Editing an antibody Fv against a PqqD family protein

The target is a PqqD family protein from unclassified Theionarchaea: MIPERREDVICREEEFGAIIFDPEAGRMHKINKTGLFIWNLCDGKTDVDAIAETLAESEEESSAPVKDAVKAFLKDMNERKLIRWH

The starting Fv, with heavy (HC) and light (LC) chains each numbered sequentially: VH: EVQLVESGGGLVKPGGSLRLSCAASGFTISSYVMHWVRQTPEKRLEWVATITARRGETYFPDSVKGRFTISRDNAKNSLYLQMNSLRAEDTAVYYCARDGYDYESGKFLHMDVWGQGTTVTVSS VL: DIVMTQTPLSLSVTPGQPASISCKSSQRLGPYVESLNLNWYLQKPGQSPQLLIYYISNRASGVPDRFSGSGSGTDFTLKISRVEAEDVGVYYCMQDIRGRITFGGGTKVEIK

Modelled complex:
Amino acid sequence: MIPERREDVICREEEFGAIIFDPEAGRMHKINKTGLFIWNLCDGKTDVDAIAETLAESEEESSAPVKDAVKAFLKDMNERKLIRWH
Amino acid sequence: EVQLVESGGGLVKPGGSLRLSCAASGFTISSYVMHWVRQTPEKRLEWVATITARRGETYFPDSVKGRFTISRDNAKNSLYLQMNSLRAEDTAVYYCARDGYDYESGKFLHMDVWGQGTTVTVSS
Amino acid sequence: DIVMTQTPLSLSVTPGQPASISCKSSQRLGPYVESLNLNWYLQKPGQSPQLLIYYISNRASGVPDRFSGSGSGTDFTLKISRVEAEDVGVYYCMQDIRGRITFGGGTKVEIK
Repeated sequence: MIPERREDVICREEEFGAIIFDPEAGRMHKINKTGLFIWNLCDGKTDVDAIAETLAESEEESSAPVKDAVKAFLKDMNERKLIRWH
Repeated sequence: EVQLVESGGGLVKPGGSLRLSCAASGFTISSYVMHWVRQTPEKRLEWVATITARRGETYFPDSVKGRFTISRDNAKNSLYLQMNSLRAEDTAVYYCARDGYDYESGKFLHMDVWGQGTTVTVSS
Repeated sequence: DIVMTQTPLSLSVTPGQPASISCKSSQRLGPYVESLNLNWYLQKPGQSPQLLIYYISNRASGVPDRFSGSGSGTDFTLKISRVEAEDVGVYYCMQDIRGRITFGGGTKVEIK
């Protein structure tokens, strides 16, 4: 499963993380720094396991708890219709 | 002046059909997210349909999915709700409401404009 | 779907006294994503609903500062610091984080 950000959403980085603007739905979503890191890896080329490995390396953590966090975030993004899957 | 006016409500028997209209003035309907929201006799508010601004994607709760459709006619600047297979629990005042993002003001709207409503009664 | 539960069902308030309305969601409204789509509406007698508070705590244009909203997670509150006669009506919370909008059951506010 390979997540990809919708092309038409706009992400503005902030000190707390980022704001994602969805012009189709007229909605704004506030994500934290970990969420932003994952969001930037949703490029349509990096699978869930690779995203988790990259995040675990960045945070010097074991990959298992990080993988659960990545899956939870991507589930939420999918339910908000902000990503698609390949 | 931004305004929404619903019409087409009435008395209908169970299993029947009805089409509601919502005429918009003071703004271009296709530039905004539009909803239908109903208010039951018990005064509960229930969302029943959405059409999105640019792509015109539609969303419905499970209670009406497959029975209701939402559409717009941009030439008439109007929103429609086609209701089929009506049931007693569909009895309500039906409002249309504007939502989405206003590029001129730079603000999200949050269902800022509602019509006055049109009454649908489903009864034998 | 997310169920929004409002309490109390009704309030009878002496003019000038505070009022507080609770709205609880059946699910957390964004564990890694803060939900900003928790709104409050007032329906005055004989009128359509009108926006009071958007994004949990922001007052809509023209709404007096005696109205305030707060909350996070599953628990949200609307407060009226001093209830006035024009505040009579039914108050509803609403969420729209996944495009499947749900409203609370409503809280009727009356003057006694």

Every structure and binding effect here is a model's prediction rather than a measurement.

Round 1. Problem: LC Y32, in CDR-L1, has no assignable contacts because the starting design cannot be placed reliably. Assess whether LC Y32F damages binding. Solution: It doesn't; predicted binding improves, making this the running best. LC F32 forms a backbone hydrogen bond with target N32 and rests against T34, A69 and F73. Shedding the hydroxyl probably suits this largely nonpolar patch.

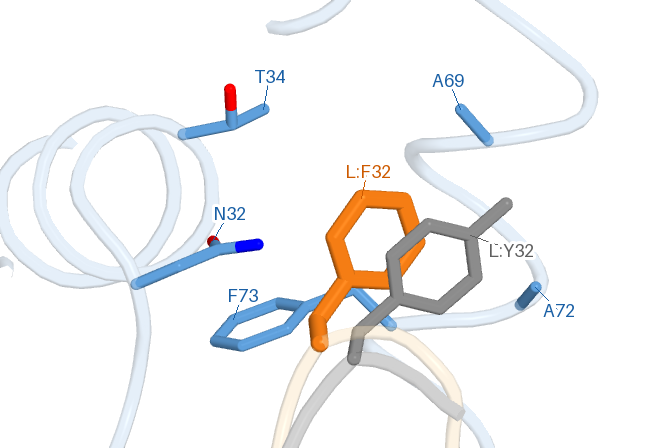
LC Y32F near target N32, T34, A69 and F73, with the old side chain gray, the new one orange and target residues blue. Only one of the repeated predictions is pictured each time, with dashes for its possible hydrogen bonds; the discussion ignores those that don't recur across predictions.

Round 2. Problem: LC F32 occupies that patch, while LC E34 holds target K30 by a salt bridge and a backbone hydrogen bond. Gain, loss or no change from LC F32S/E34D? Solution: A large predicted loss, so both edits are dropped. No reliable pose remains. Serine may be too small for the patch and aspartate too short for the lysine, but their effects are not separated.

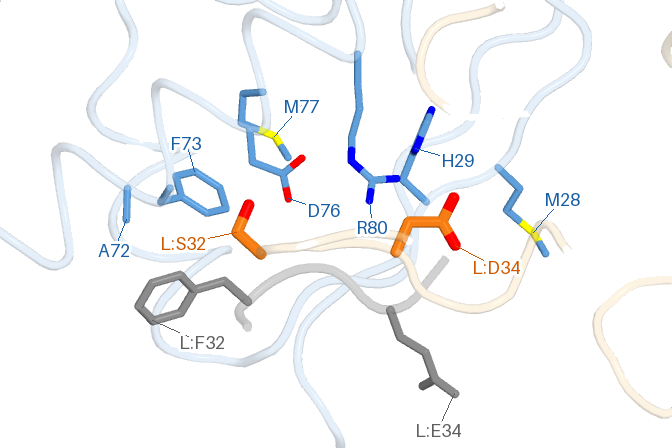
LC F32S/E34D overlaid on the earlier pose, with target M28, H29, F73 and D76.

Round 3. Problem: HC F108 in CDR-H3 lies against target F21, G26, R27 and M28; LC R98 in CDR-L3 pairs with target D76 and E79. True or false: HC F108Y/LC R98Q would cost some binding. Solution: True, predicted binding falls, and the running best stands. The pose becomes uncertain. An awkwardly buried hydroxyl or the missing positive charge could be responsible.

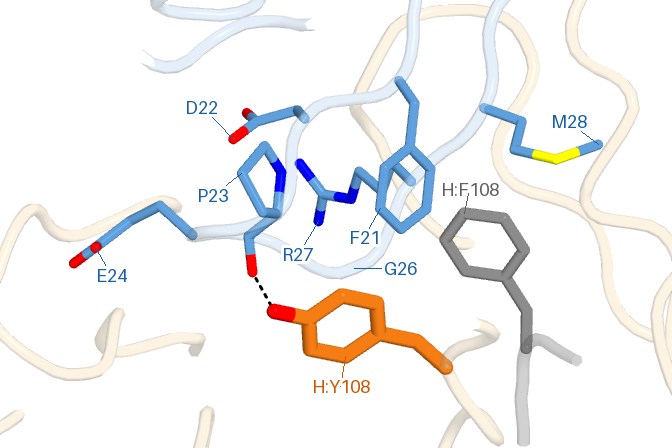
HC F108Y with target F21, G26, R27 and M28.

Round 4. Problem: HC T52 in CDR-H2 hydrogen-bonds to target E24, and LC N37 in CDR-L1 grazes target R27. Assess whether HC T52S/LC N37R damages binding. Solution: It does; predicted binding suffers badly, and the pair is discarded. There is no dependable pose to inspect. Since serine keeps a hydroxyl, repulsion between the new arginine and target R27 seems the likelier cause.

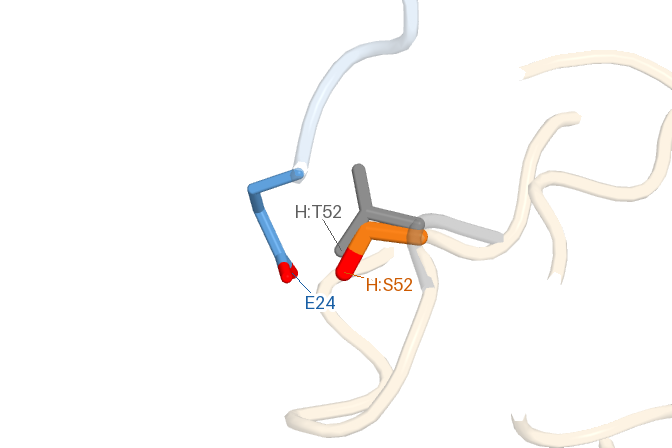
HC T52S overlaid on the earlier pose, beside target E24.

Round 5. Problem: In CDR-H2, HC T52 bonds to target E24 and HC Y59 leans on target K81. Gain, loss or no change from HC T52R/Y59W? Solution: Essentially no predicted change, so neither is kept. HC W59 preserves the lysine contact, and HC R52 forms a salt bridge with target D22. That may be offset because the arginine approaches target R6, a like charge, and HC R55 loses its backbone hydrogen bond to target E24.

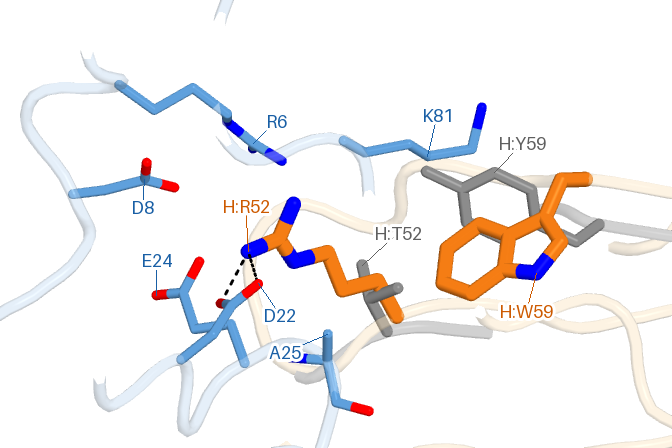
HC T52R/Y59W with target R6, D22, E24 and K81.

Round 6. Problem: HC A53 in CDR-H2 shares a backbone hydrogen bond with target E24; LC G30 in CDR-L1 skims target D76 and R80. True or false: HC A53K/LC G30Y would cost some binding. Solution: True, predicted binding drops sharply, and the running best holds. The Fv cannot be placed confidently, perhaps because one or both sites lack room for a large side chain.

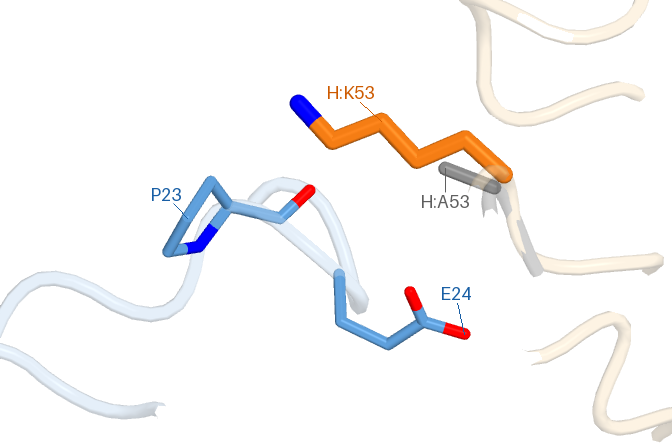
HC A53K overlaid on the earlier pose, beside target P23 and E24.

Round 7. Problem: LC F32 sits against target T34, A69 and F73. Assess whether LC F32G damages binding. Solution: It does; predicted binding suffers greatly, so phenylalanine stays. No trustworthy pose survives. This lone edit suggests that the ring anchors CDR-L1, though glycine may also loosen the loop.

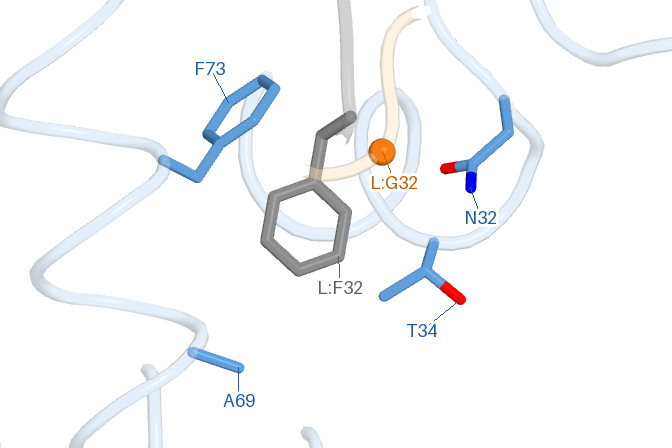
LC F32G with target N32, T34, A69 and F73.

Round 8. Problem: Neither HC D99 in CDR-H3 nor LC L29 in CDR-L1 touches the target consistently. Gain, loss or no change from HC D99T/LC L29D? Solution: A large predicted gain, and both join the running best. LC D29 forms a salt bridge with target R80, while HC T99 brushes target G26. HC K107 picks up target M28 as HC F108 leaves target F21. The new charge pair plausibly helps, but neither edit can be credited alone.

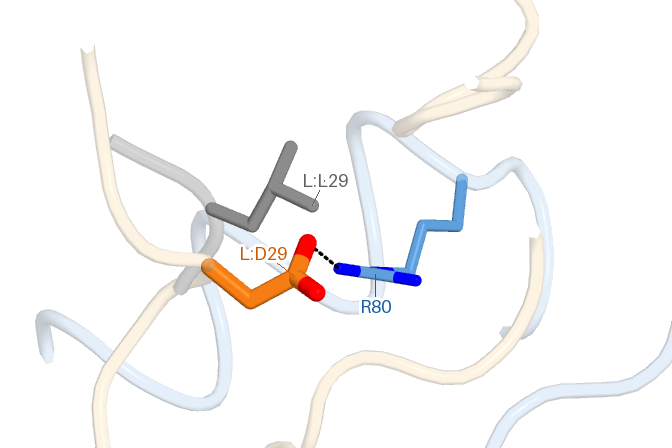
LC L29D beside target R80.

Round 9. Problem: HC G106 in CDR-H3 lightly contacts target F21 and M28; LC V33 in CDR-L1 rests on target F73. True or false: HC G106L/LC V33D would cost some binding. Solution: True, much predicted binding is lost, and both are rejected. HC L106 adds no contacts. LC D33 pairs with target K30, and the loop's contacts rearrange: LC D29, G30 and P31 lose their links to target R80, D76 and A72, respectively. The new charge may pull CDR-L1 out of position.

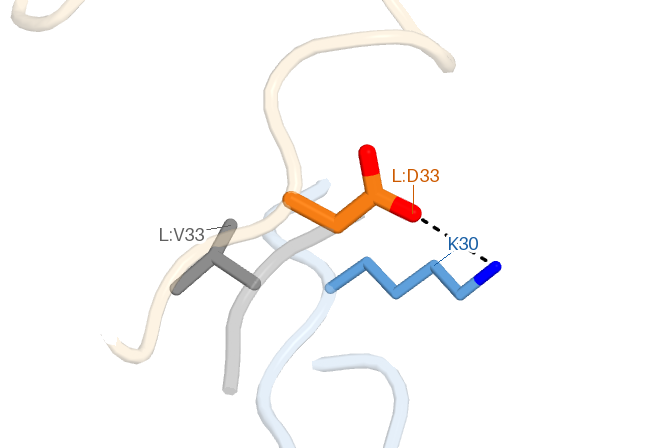
LC V33D beside target K30, with the old binder overlaid on the new pose.

Round 10. Problem: LC F32 now nestles among target N32, T34, G35, I38, A69 and F73, with LC V33 also on that last ring. Assess whether LC F32Y/V33G damages binding. Solution: It does; predicted binding suffers severely, leaving the running best in place. LC Y32 misses target G35 and I38, while LC G33 and P31 both lose their packing against target F73. The hydroxyl probably hinders seating, and glycine may remove nonpolar support.

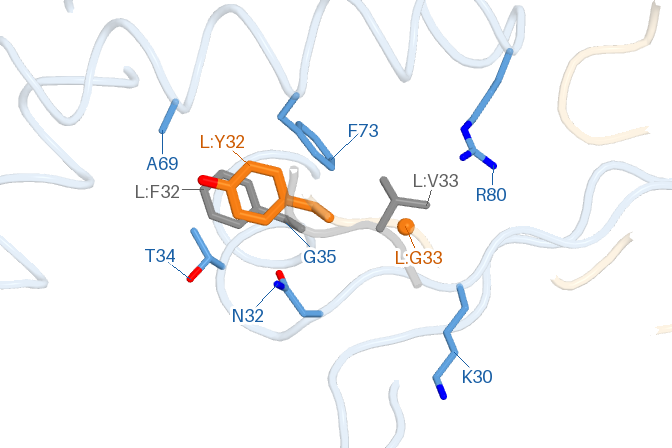
LC F32Y/V33G with target K30, N32, T34, A69 and F73.

Round 11. Problem: HC T99 grazes target G26, and LC F32 fills the pocket beside target F73. Gain, loss or no change from HC T99D/LC F32L? Solution: A predicted loss, so neither is carried forward. LC L32 retains only target F73. HC D99 gains a salt bridge with target R27, but HC T52 releases target E24. Leucine seems a poor substitute for the flat ring, though undoing HC D99T may also matter.

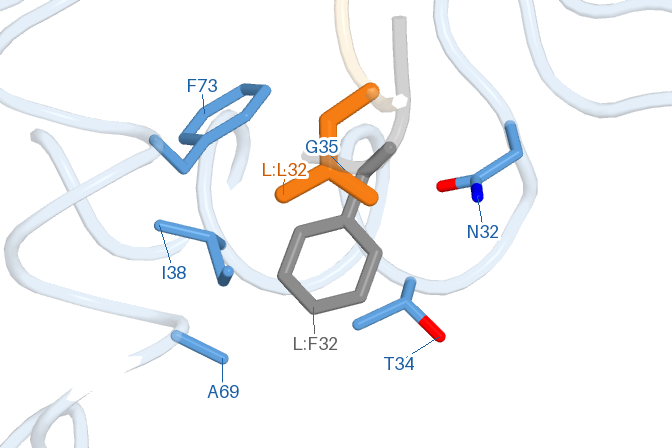
LC F32L with target N32, T34, G35, I38, A69 and F73.

Round 12. Problem: HC T52 hydrogen-bonds to target E24, and LC D96 in CDR-L3 forms a salt bridge with target R27. True or false: HC T52A/LC D96L would cost some binding. Solution: False; predicted binding is roughly retained, and the running best is unchanged. Both polar links vanish, although LC L96 still lies against target R27 and HC A52 skims target E24 and A25. New salt bridges, from HC R55 to target E24 and HC E57 to target K81, may compensate.

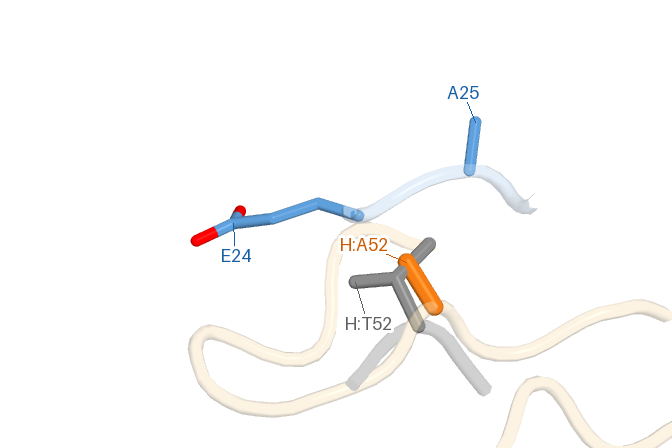
HC T52A beside target E24 and A25.

Round 13. Problem: HC G106 only brushes target F21 and M28, while LC D96 pairs with target R27. Assess whether HC G106D/LC D96S damages binding. Solution: It doesn't; predicted binding improves, and both enter the running best. HC D106 forms a salt bridge with target R12. LC S96 hardly reaches target R27, but LC I97 gains a backbone hydrogen bond to it and settles against target R80. Together these contacts apparently outweigh the surrendered bridge.

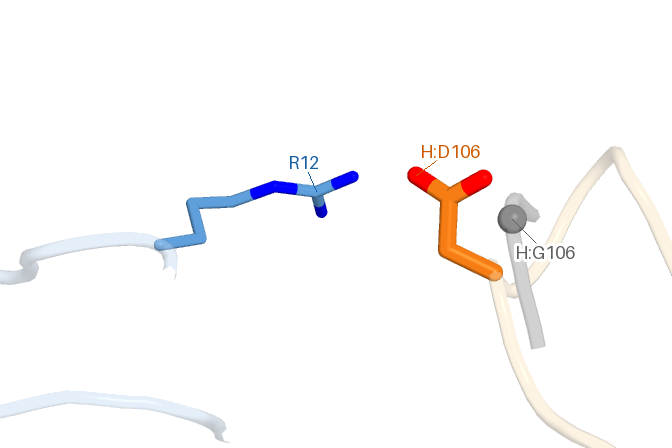
HC G106D beside target R12.

Round 14. Problem: HC L109 in CDR-H3 has no lasting target contact; LC R98 pairs with target D76 and E79, near the like-charged R80. Gain, loss or no change from HC L109T/LC R98S? Solution: A predicted loss, and both are set aside. HC T109 still makes no steady contact, LC S98 forfeits both salt bridges, and LC I97 loses its hydrogen bond to target R27. Those losses could explain the result, as could altered support within CDR-H3.

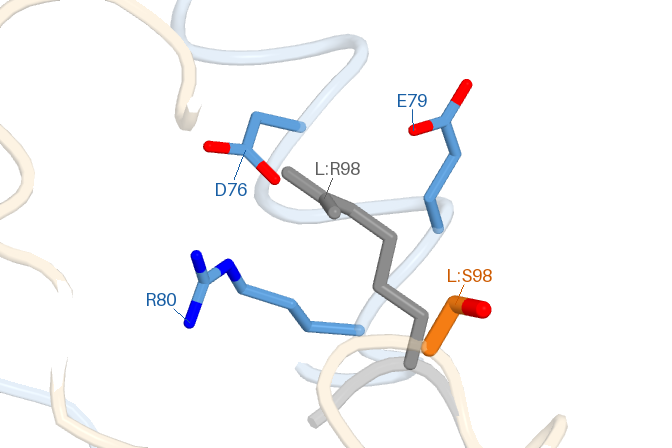
LC R98S with target D76, E79 and R80.

Round 15. Problem: HC F108 lies across target D22, P23, G26 and R27; LC I97 in CDR-L3 engages target R27 and R80. True or false: HC F108E/LC I97W would cost some binding. Solution: True, predicted binding falls steeply, so the running best remains. No convincing pose emerges. Glutamate may sacrifice ring packing and repel target D22, while tryptophan may crowd its site.

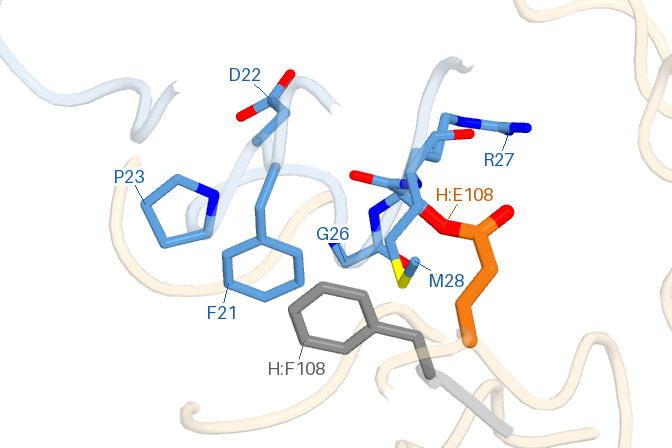
HC F108E with target D22, P23, G26 and R27.

Round 16. Problem: In CDR-L3, LC R98 bridges to target D76 and E79, and LC G99 just reaches target R27. Assess whether LC R98S/G99T damages binding. Solution: It doesn't; predicted binding is about stable, though the pair is not adopted. LC S98 makes a backbone hydrogen bond to target R27, and LC T99 meets target K81. These may replace the salt bridges, suggesting that the arginine's value depends on its neighbours.

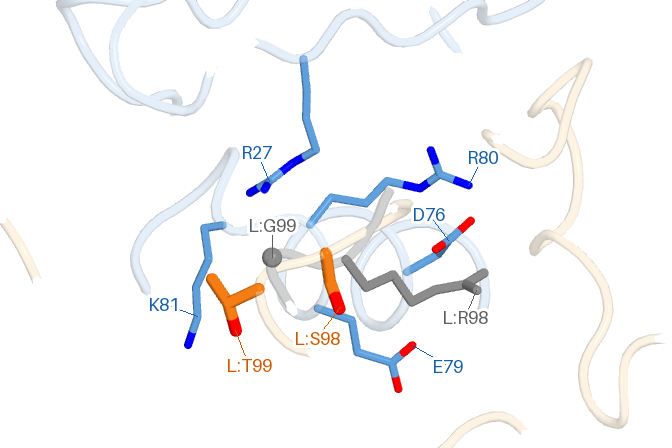
LC R98S/G99T with target R27, D76, E79 and K81.

Round 17. Problem: LC N58 in CDR-L2 has no regular target contact, and LC G99 grazes target R27. Gain, loss or no change from LC N58K/G99T? Solution: No real predicted change, so the running best stands. LC K58 finds no steady partner, LC T99 again meets target K81, and HC E57 approaches the like-charged target E24. The added packing is probably minor or cancelled by that repulsion.

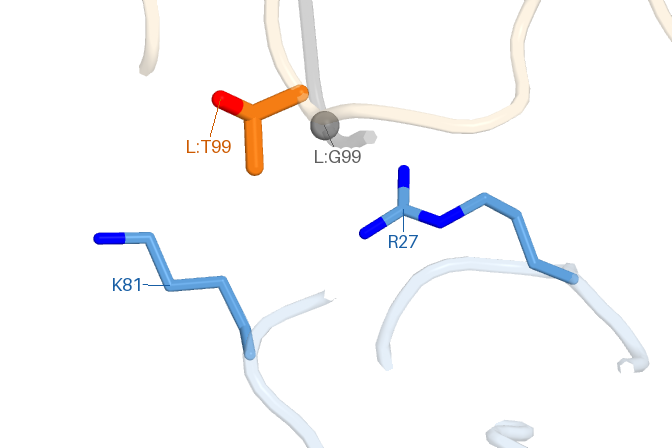
LC G99T with target R27 and K81.

The overall best comes from round 13 and carries HC D99T/G106D and LC L29D/Y32F/D96S. It has a confidently modelled interface and is predicted to bind far better than the start.

Its sequence: VH: EVQLVESGGGLVKPGGSLRLSCAASGFTISSYVMHWVRQTPEKRLEWVATITARRGETYFPDSVKGRFTISRDNAKNSLYLQMNSLRAEDTAVYYCARTGYDYESDKFLHMDVWGQGTTVTVSS VL: DIVMTQTPLSLSVTPGQPASISCKSSQRDGPFVESLNLNWYLQKPGQSPQLLIYYISNRASGVPDRFSGSGSGTDFTLKISRVEAEDVGVYYCMQSIRGRITFGGGTKVEIK

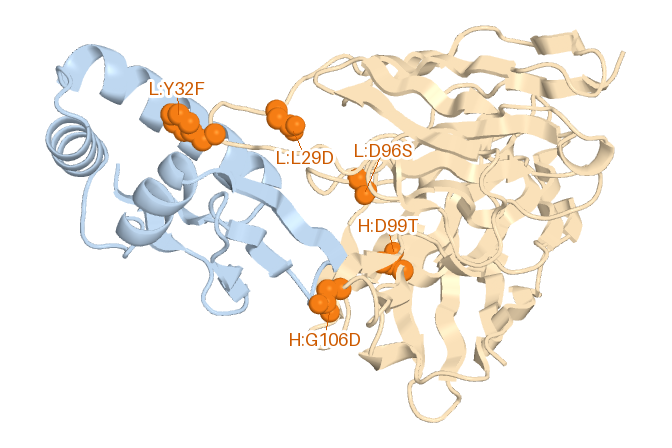
The final complex, with the target pale blue, the binder pale orange and side chains that differ from the start as orange spheres.

The predictions favor phenylalanine at LC 32, seated between the target helices bearing T34, G35, I38, A69 and F73. This is the best-supported preference, since single edits show it outperforming both tyrosine and glycine. Around it, nonpolar LC P31 and V33 cover target F73, and LC G30 and E34 supply backbone hydrogen bonds. A second ring, HC F108, lies over target D22, P23, G26 and R27, while CDR-H2 holds target E24 and LC I97 links to target R27 and R80.

On the evidence of paired edits, the predictions also favor acids at LC 29 and HC 106, facing target R80 and R12, accompanied by small neutral residues at HC 99 and LC 96. HC 52, HC 59 and LC 99 can accept some variation, whereas LC R98 seems worth keeping unless other contacts replace its own. The changes to avoid are shrinking either ring or making it polar, putting an acid or glycine at LC 33, adding bulk at HC 53, LC 30 or LC 97, and placing a positive charge at LC 37 beside target R27, although most of these were tried only alongside another edit.